Q: What is the target here, and which binder is the starting point?
Target: MKKLSSLATMLAACVFAAACSPNVQADPVQPTQTRPAPMAPDFKGIDNWINSSPKNLQDLRGKVVLVEFWTYSCINCVRVMPHVKQWHAKYKDQGLVVIGVHTPEYGYEKKLSNLRAAVQRLGITYPVAQDNGYETWNAYGNRYWPAMYLIDQQGRIVYQHFGEGQYEETEAMIRTLLSSGSVSQRPATSR
Starting binder: PLSDEEVIRRFMEAMREFMPPEVARQIRALSPEGRRRFAEFVREFMEPGPGGLRLDHFQSREAMRLFMQDFQRDFAEFLRRLRQ

Predicted starting complex, target first:
Amino acid sequence: MKKLSSLATMLAACVFAAACSPNVQADPVQPTQTRPAPMAPDFKGIDNWINSSPKNLQDLRGKVVLVEFWTYSCINCVRVMPHVKQWHAKYKDQGLVVIGVHTPEYGYEKKLSNLRAAVQRLGITYPVAQDNGYETWNAYGNRYWPAMYLIDQQGRIVYQHFGEGQYEETEAMIRTLLSSGSVSQRPATSR
Amino acid sequence: PLSDEEVIRRFMEAMREFMPPEVARQIRALSPEGRRRFAEFVREFMEPGPGGLRLDHFQSREAMRLFMQDFQRDFAEFLRRLRQ
């Protein structure tokens, strides 16, 4: 293991912890009649948007939204990126909206020119929201890079996954949510 | 809190394998005021985010090369502003 300075903050624990526990916080949120799934927090305190005008979740009602927390120097985030890009390309015309919330792990990642360069280098074409103030990160109660939150057409968080992996399960959830939106649905009860 | 010189020393030690000799020379050649401002630059550059599980950020050579590209770009800007 390379020596890291105390300035770099000793989070080398990520190597052994992340590799050993891929699904610790992957419990989906279940909507029920007695306790509905929590509403997703909106994007708050965004410094800049890349690849789009500003977005909010109220305007995205009727869409399935994948919110991915990432930072461009995070190697685990980079490894997940091909899957996220594939889902964006595959499902964007079926009602999937991917939003990459860029939350810095370190100060150098806050610089917009660095983020723009990384977005171009990684070939990211979906919207990116710059969360330098951590307000969106904190609103989600997020603690991991990468982290994914799936939001249904009603704006509720119905699935979440932290770290690498679970790509087939995540894609299956995307398809399930999109199929619910593309088939005729009646209210469970009227009155 | 770490002194300015200790901040610089620890940063240079951590980056030793990846720091270009030319950049290291430029840092060593800074005036006392330049070194104070460089320490502030390092503190901001390395300011930790909200915390959580660390990812493989500094454990691969590729990640360190990408980090050093950002550092060199930002350091070049630092030097330009310092000389105004």

A: The target is a thioredoxin family protein from Pseudoxanthomonas, possibly one domain of it; relatives of this fold commonly handle thiol-disulfide chemistry. The binder is a small helical protein. Everything below, structures and outcomes alike, is computed; nothing has been measured.

Q: What does the site look like under the starting binder?

A: It mixes aromatic and charged surface. In the model, binder F45 lies on target Y108, and binder P50 sits among target Y134, W137 and W145. Binder E47 pairs with target K110, while binder D74 and E77 pair with target K111. Binder H57, in a loop, meets target S73, E105 and Y106. This design is the first baseline.

Q: Could F45Y/D74G weaken the interaction with the target?

A: Yes, it likely weakens it, so the baseline stays. F45 ends a helix and packs on target Y108, with backbone hydrogen bonds to G107 and Y108. D74, on the last helix, forms a salt bridge with K111 and a hydrogen bond to N114. Glycine has no side chain to do either, which may explain part of the loss, but the variant's pose is too uncertain to read new contacts.

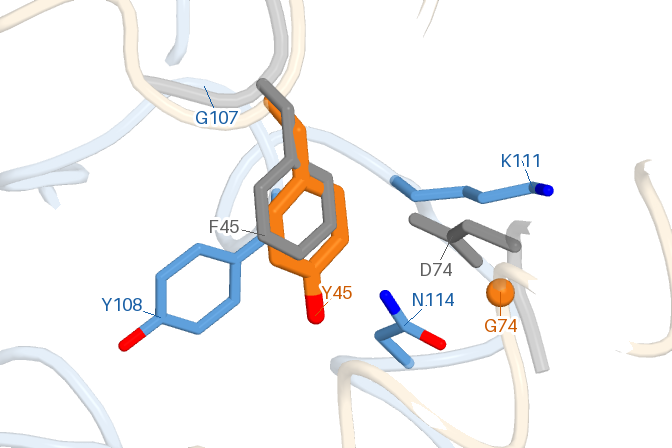
F45Y/D74G beside target G107, Y108, K111 and N114, with the old side chains in gray, the new ones in orange and the target's residues in blue. Throughout, dashed lines are the polar contacts of just the one model drawn; the description keeps to bonds found in a majority of the models.

Q: Does V7Y/G52A/M64F/L66R make the binder stick better to the target?

A: No, the prediction is worse binding, and the baseline is kept. V7, G52 and M64 have no steady target contact, and L66 only grazes target R121. An arginine at 66 would put positive charge near positive charge, a plausible cost. The model offers no reliable pose to test that, and four mutations came together.

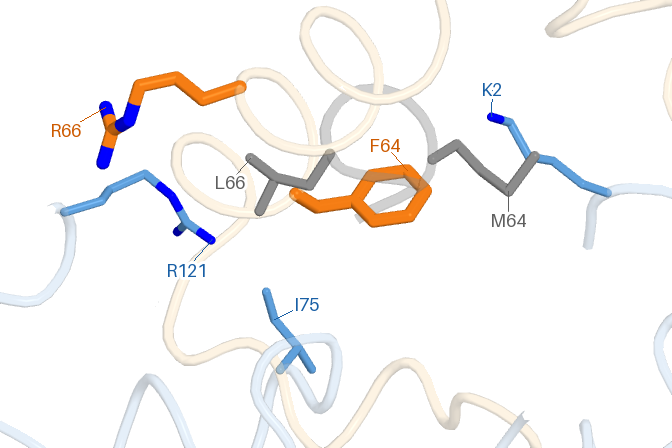
M64F and L66R, laid onto the earlier design's pose, near target K2, I75 and R121.

Q: Does the L53H/L55D variant lose or gain affinity relative to the baseline?

A: It gains affinity, by prediction, and becomes the new baseline. Both leucines sit in the long loop without steady target contact. H53 now brushes A19, S21 and Y106, and D55 brushes T9. Such light touches explain little; perhaps polar side chains simply suit an exposed loop better than greasy ones. Elsewhere, P50 adds packing on T103, while H57 loses its hydrogen bond to the backbone of S73.

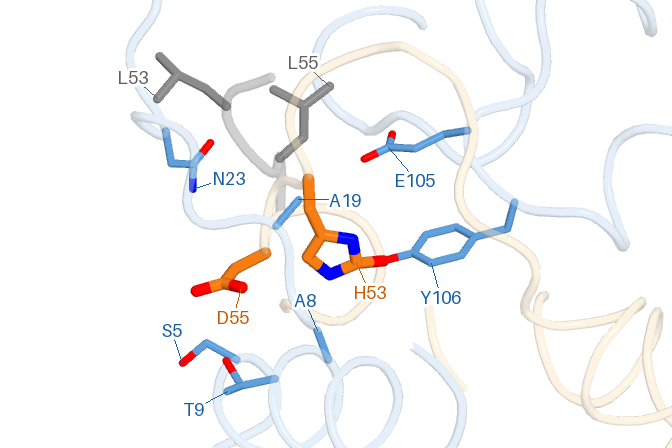
L53H and L55D, with the old binder laid onto the new pose, near target S5, A8, T9, A19, N23, E105 and Y106.

Q: If the baseline acquires F18V/R43F/P48Q/D56A, which direction would binding move?

A: Downward, most likely, and by a large margin; the baseline is unchanged. F18 packs on target L4, P48 packs on target F16, and R43 lightly touches F16. D56 lies near target E105, so losing its negative charge might have been expected to help. With no trustworthy pose for the variant, the contacts can't say which mutation does the harm.

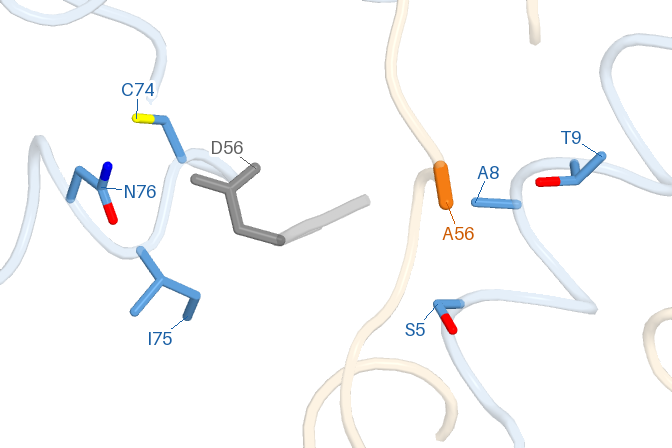
D56A, laid onto the earlier design's pose, near target S5, A8, T9, C74, I75 and N76.

Q: Tell me whether H57F/R81K affects how the binder binds the target.

A: It seems to: predicted binding weakens, and the baseline holds. H57 packs on target S73, E105 and Y106 and hydrogen-bonds to E105. F57 keeps S73 and Y106 but loses E105, likely because its side chain has no polar group to offer. R81, on the last helix, has no steady target contact as arginine or as lysine.

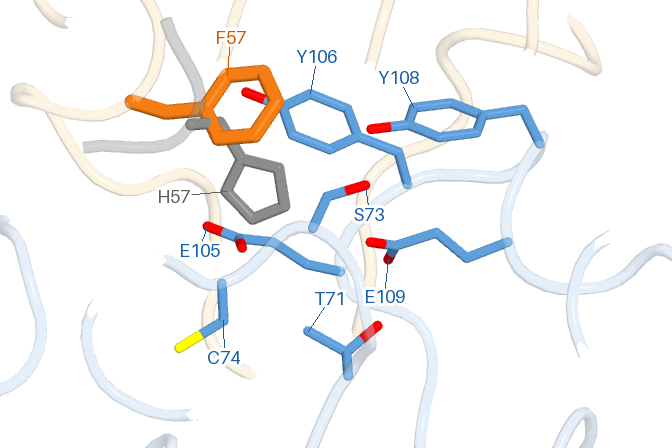
H57F near target T71, S73, C74, E105, Y106, Y108 and E109.

Q: Does the H57D/A63I variant enhance binding of the binder to the target?

A: Yes, it should enhance binding greatly, and it is the new baseline. D57 packs on target S73 and C74, and its side chain hydrogen-bonds to the backbone of I75, although its negative charge sits near that of E105. On the last helix, A63 touches nothing steadily, whereas I63 packs on S73 and I75, a fair match of greasy side chain to greasy side chain. The pose also shifts, bringing binder R10 onto target L7 and M10, and F11 onto L4. The two mutations can't be separated.

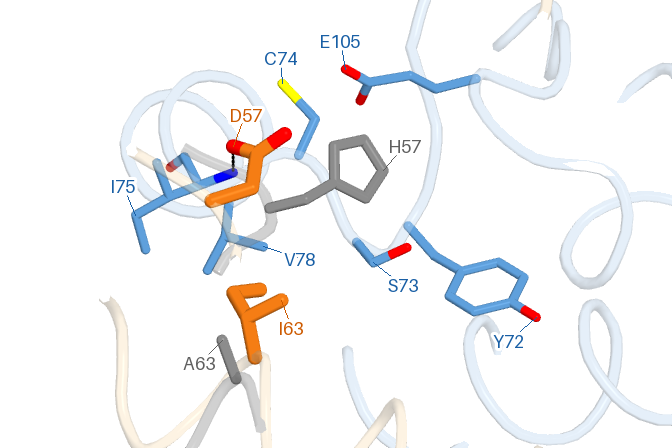
H57D and A63I, with the old binder laid onto the new pose, near target Y72, S73, C74, I75, V78 and E105.

Q: Could E44M/E47Q/P50R/G52K weaken the interaction with the target?

A: Yes, it likely weakens it a great deal, so the baseline stands. P50 packs on target T103, Y134, W137 and W145; R50 keeps only Y134, adding a backbone hydrogen bond there. Q47 trades the salt bridge with K110 for a hydrogen bond. K52 packs on Y144 and gains backbone hydrogen bonds with R143 and W145, but brings its positive charge close to R143. M44 touches G107 and Y108 as lightly as E44 did. Losing proline's fit among the tryptophans is one likely cost, though the pose moves too.

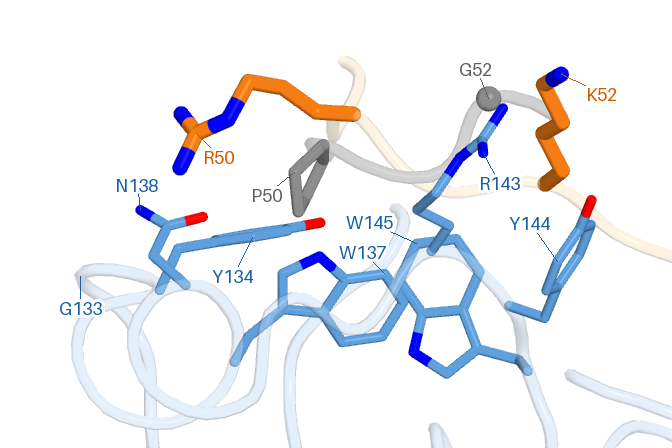
P50R and G52K near target G133, Y134, W137, N138, R143, Y144 and W145.

Q: Does R10G/F45H/E62K/F67W make the binder stick better to the target?

A: No, it is predicted to make binding much worse, and it is not carried forward. In the baseline, R10 packs on target L7 and M10, F45 on Y108, and F67 on L4 and Y108; E62 has no steady contact. Histidine is smaller and more polar than phenylalanine, so it may cover Y108 less well. The variant's pose is unreliable, and no single mutation can be blamed.

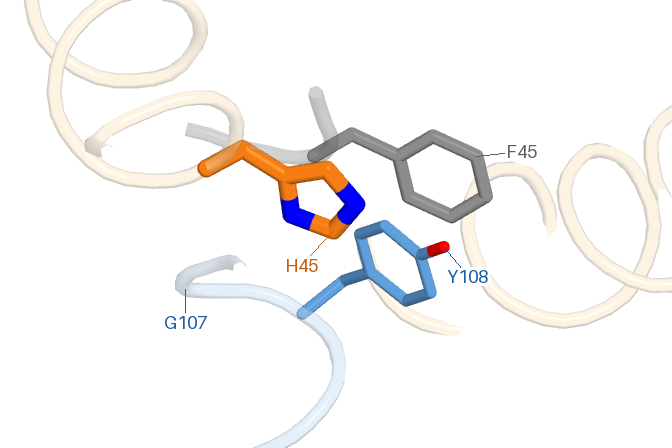
F45H near target G107 and Y108.

Q: Does the H53L/D55L variant lose or gain affinity relative to the baseline?

A: It loses affinity, heavily, by prediction; the baseline keeps H53 and D55. H53 packs on target E105, while L53 packs on A12 and Y106. D55 has no steady contact, and L55 merely skims A8 and T9. The pose shifts, and binder R10, F11 and A14 lose packing on the target's first helix. The leucines do find greasy neighbors, so local contacts alone don't explain the size of the drop; exposing grease in the loop may contribute.

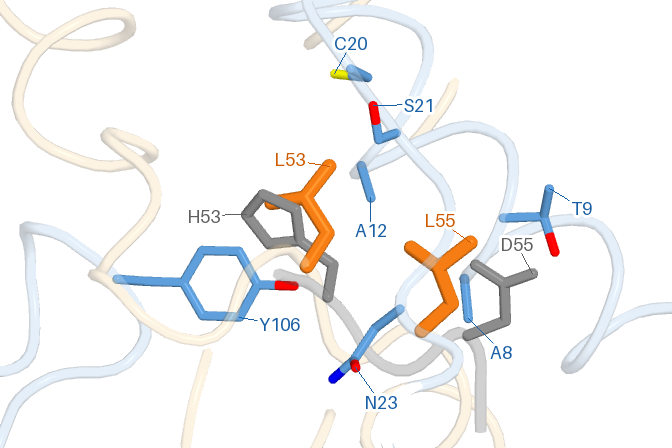
H53L and D55L, with the old binder laid onto the new pose, near target A8, T9, A12, C20, S21, N23 and Y106.

Q: If the baseline acquires E62D/I63F/L66Y/D70Q, which direction would binding move?

A: Downward, most likely, and far; the baseline stays. The new side chains look busy: F63 keeps S73 and I75 and adds Y106, Y66 keeps R121 and adds Y72, and Q70 holds hydrogen bonds to Y72 and N114. Residue 62 has no steady contact either way. Yet the pose shifts, and binder F11, M15 and M46 all come away from target L4. The bulkier side chains may force that move, but the contacts don't settle it.

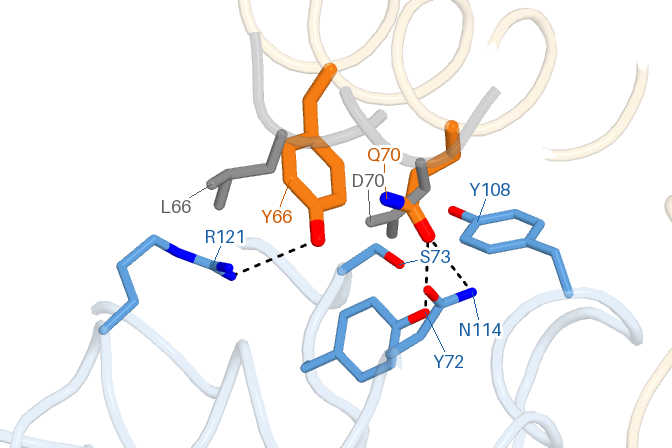
D70Q and L66Y near target Y72, S73, Y108, N114 and R121.

Q: Tell me whether A14I/R54K/Q59R/I63N affects how the binder binds the target.

A: It seems to: binding is expected to weaken severely, and the baseline is kept. R54, in the loop, packs on target P22 and hydrogen-bonds to the backbone of W145; K54 packs on Y144 and F162 instead. N63 keeps I75 but loses S73, and its polar side chain probably suits that greasy spot less well. I14 loses A14's packing on K3 and L4, and R59 makes only glancing contact. The pose shifts as well, so the blame is shared.

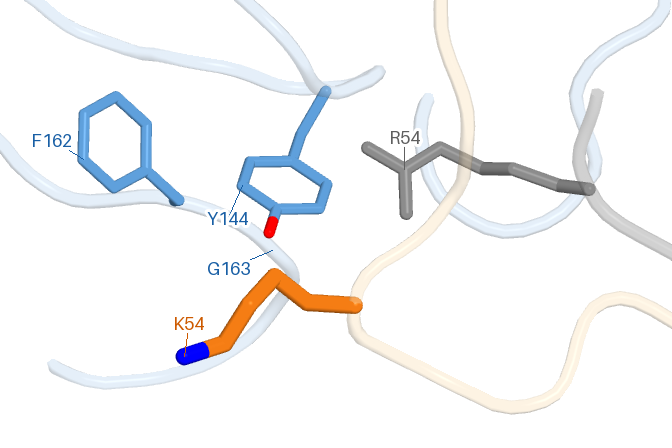
R54K, with the old binder laid onto the new pose, near target Y144, F162 and G163.

Q: Does the R10M/R54Q variant enhance binding of the binder to the target?

A: No, predicted binding is about unaltered, and the baseline remains. M10 packs on target L7 and M10 just as R10 does, so that contact doesn't seem to need a positive charge. Q54 gives up R54's contacts with P22 and W145, but its backbone hydrogen-bonds to N76. P50 loses T103. These gains and losses may roughly cancel.

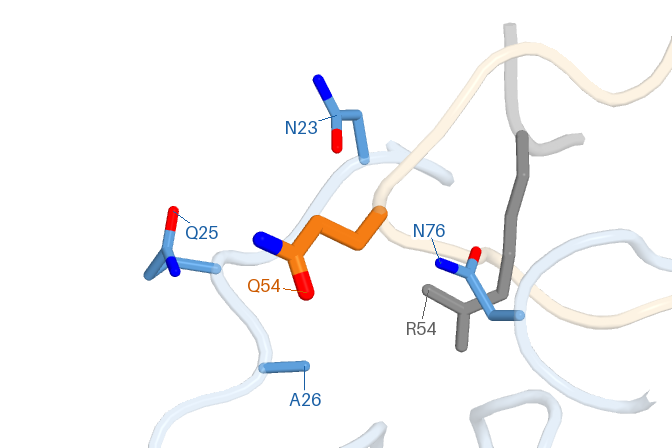
R54Q, with the old binder laid onto the new pose, near target N23, Q25, A26 and N76.

Q: Could R10G/F45W/R61E/L66P weaken the interaction with the target?

A: Unlikely; it should strengthen it, and it becomes the new baseline. W45 keeps the backbone hydrogen bonds to target G107 and Y108 and the packing on Y108, where its larger aromatic surface may help. P66 still packs on R121, G10 gives up L7 and M10, and residue 61 has no steady contact before or after. M46 gains Y108 and E62 gains I75, while P50 loses T103 and D70 loses its packing on Y108. The gain belongs to the set, not to W45 alone.

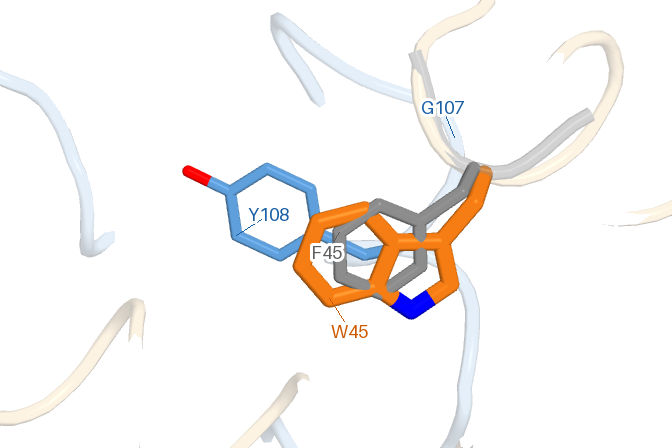
F45W near target G107 and Y108.

Q: Does A14Q/E77L make the binder stick better to the target?

A: No, it is predicted to make binding far worse, so the baseline holds. E77, on the last helix, forms a salt bridge with target K111; L77 has no charge to answer that lysine and makes no steady contact. Residue 14 has none before or after. That points toward E77, without proving it, since the pose shifts and G52 loses its backbone hydrogen bonds with R143.

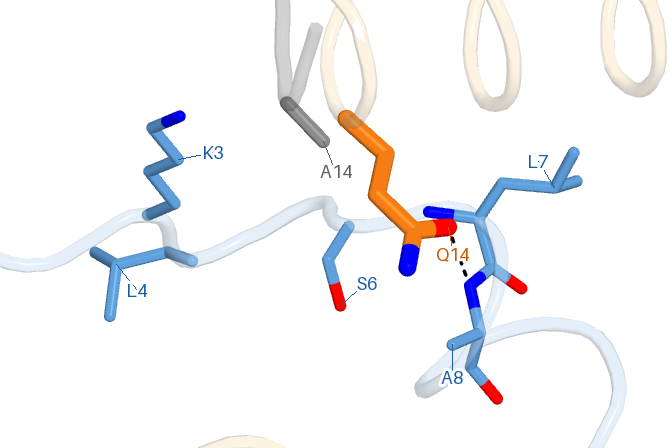
A14Q near target K3, L4, S6, L7 and A8.

Q: Does the P48V/F67E variant lose or gain affinity relative to the baseline?

A: It loses affinity, by a wide predicted margin, and the baseline is unchanged. F67 packs on target Y108; E67 still does, and adds a hydrogen bond to it. V48 packs on Y106, which P48 only grazes. The damage shows elsewhere in a shifted pose: M46 leaves Y108, E47 loses its salt bridge with K110, and P50 leaves W137. A charge in place of an aromatic side chain may be unwelcome here, but the two mutations came together.

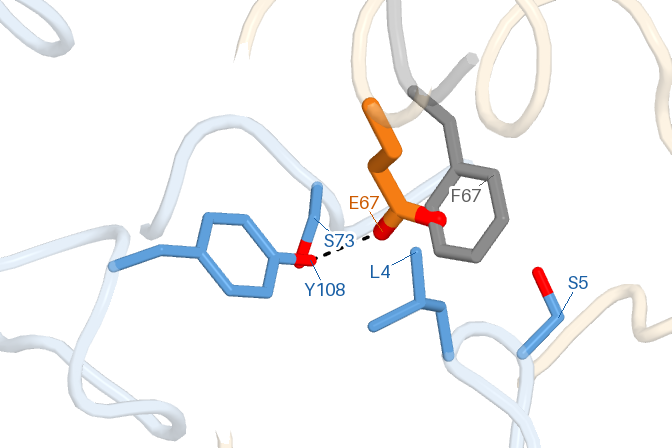
F67E near target L4, S5, S73 and Y108.

Q: Which design is best overall, then?

A: The baseline from the R10G/F45W/R61E/L66P trial, which also carries L53H/L55D and H57D/A63I. It is predicted to bind far better than the starting design.
Final binder: PLSDEEVIRGFMEAMREFMPPEVARQIRALSPEGRRRFAEFVREWMEPGPGGHRDDDFQSEEIMRPFMQDFQRDFAEFLRRLRQ

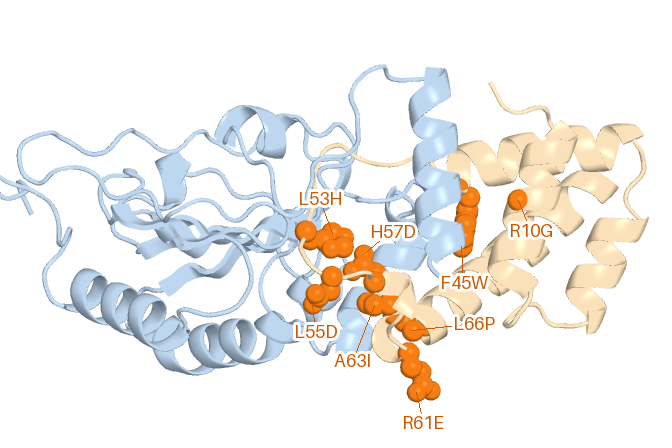
The whole final complex, with the target in pale blue, the binder in pale orange, and the side chains that differ from the start as orange spheres.

Q: What does this target want from a binder?

A: The predictions favor a large aromatic at 45 over target Y108, with tryptophan in the best design; tyrosine and histidine appear only in losing sets. Phenylalanine at 67 covers the same tyrosine, and both replacements, tryptophan and glutamate, come in sets that lose. Proline at 50 suits the pocket of Y134, W137 and W145.

Position 57 favors a short acid that reaches the backbone of I75, and 63 a greasy isoleucine against S73 and I75, though those two arrived together. Acids at 47, 74 and 77 answer lysines K110 and K111, and are best kept. In the loop, histidine at 53 and aspartate at 55 are favored over leucines both when introduced and when reversed, but only as a pair. Positions 10 and 54 look more forgiving, since R10M/R54Q changes little.

What to avoid is loss of the acids facing the lysines, grease at 53 and 55, and, more tentatively, added positive charge near R121 or R143. Fresh local contacts are no guarantee: several variants gain them while the pose shifts and predicted binding falls.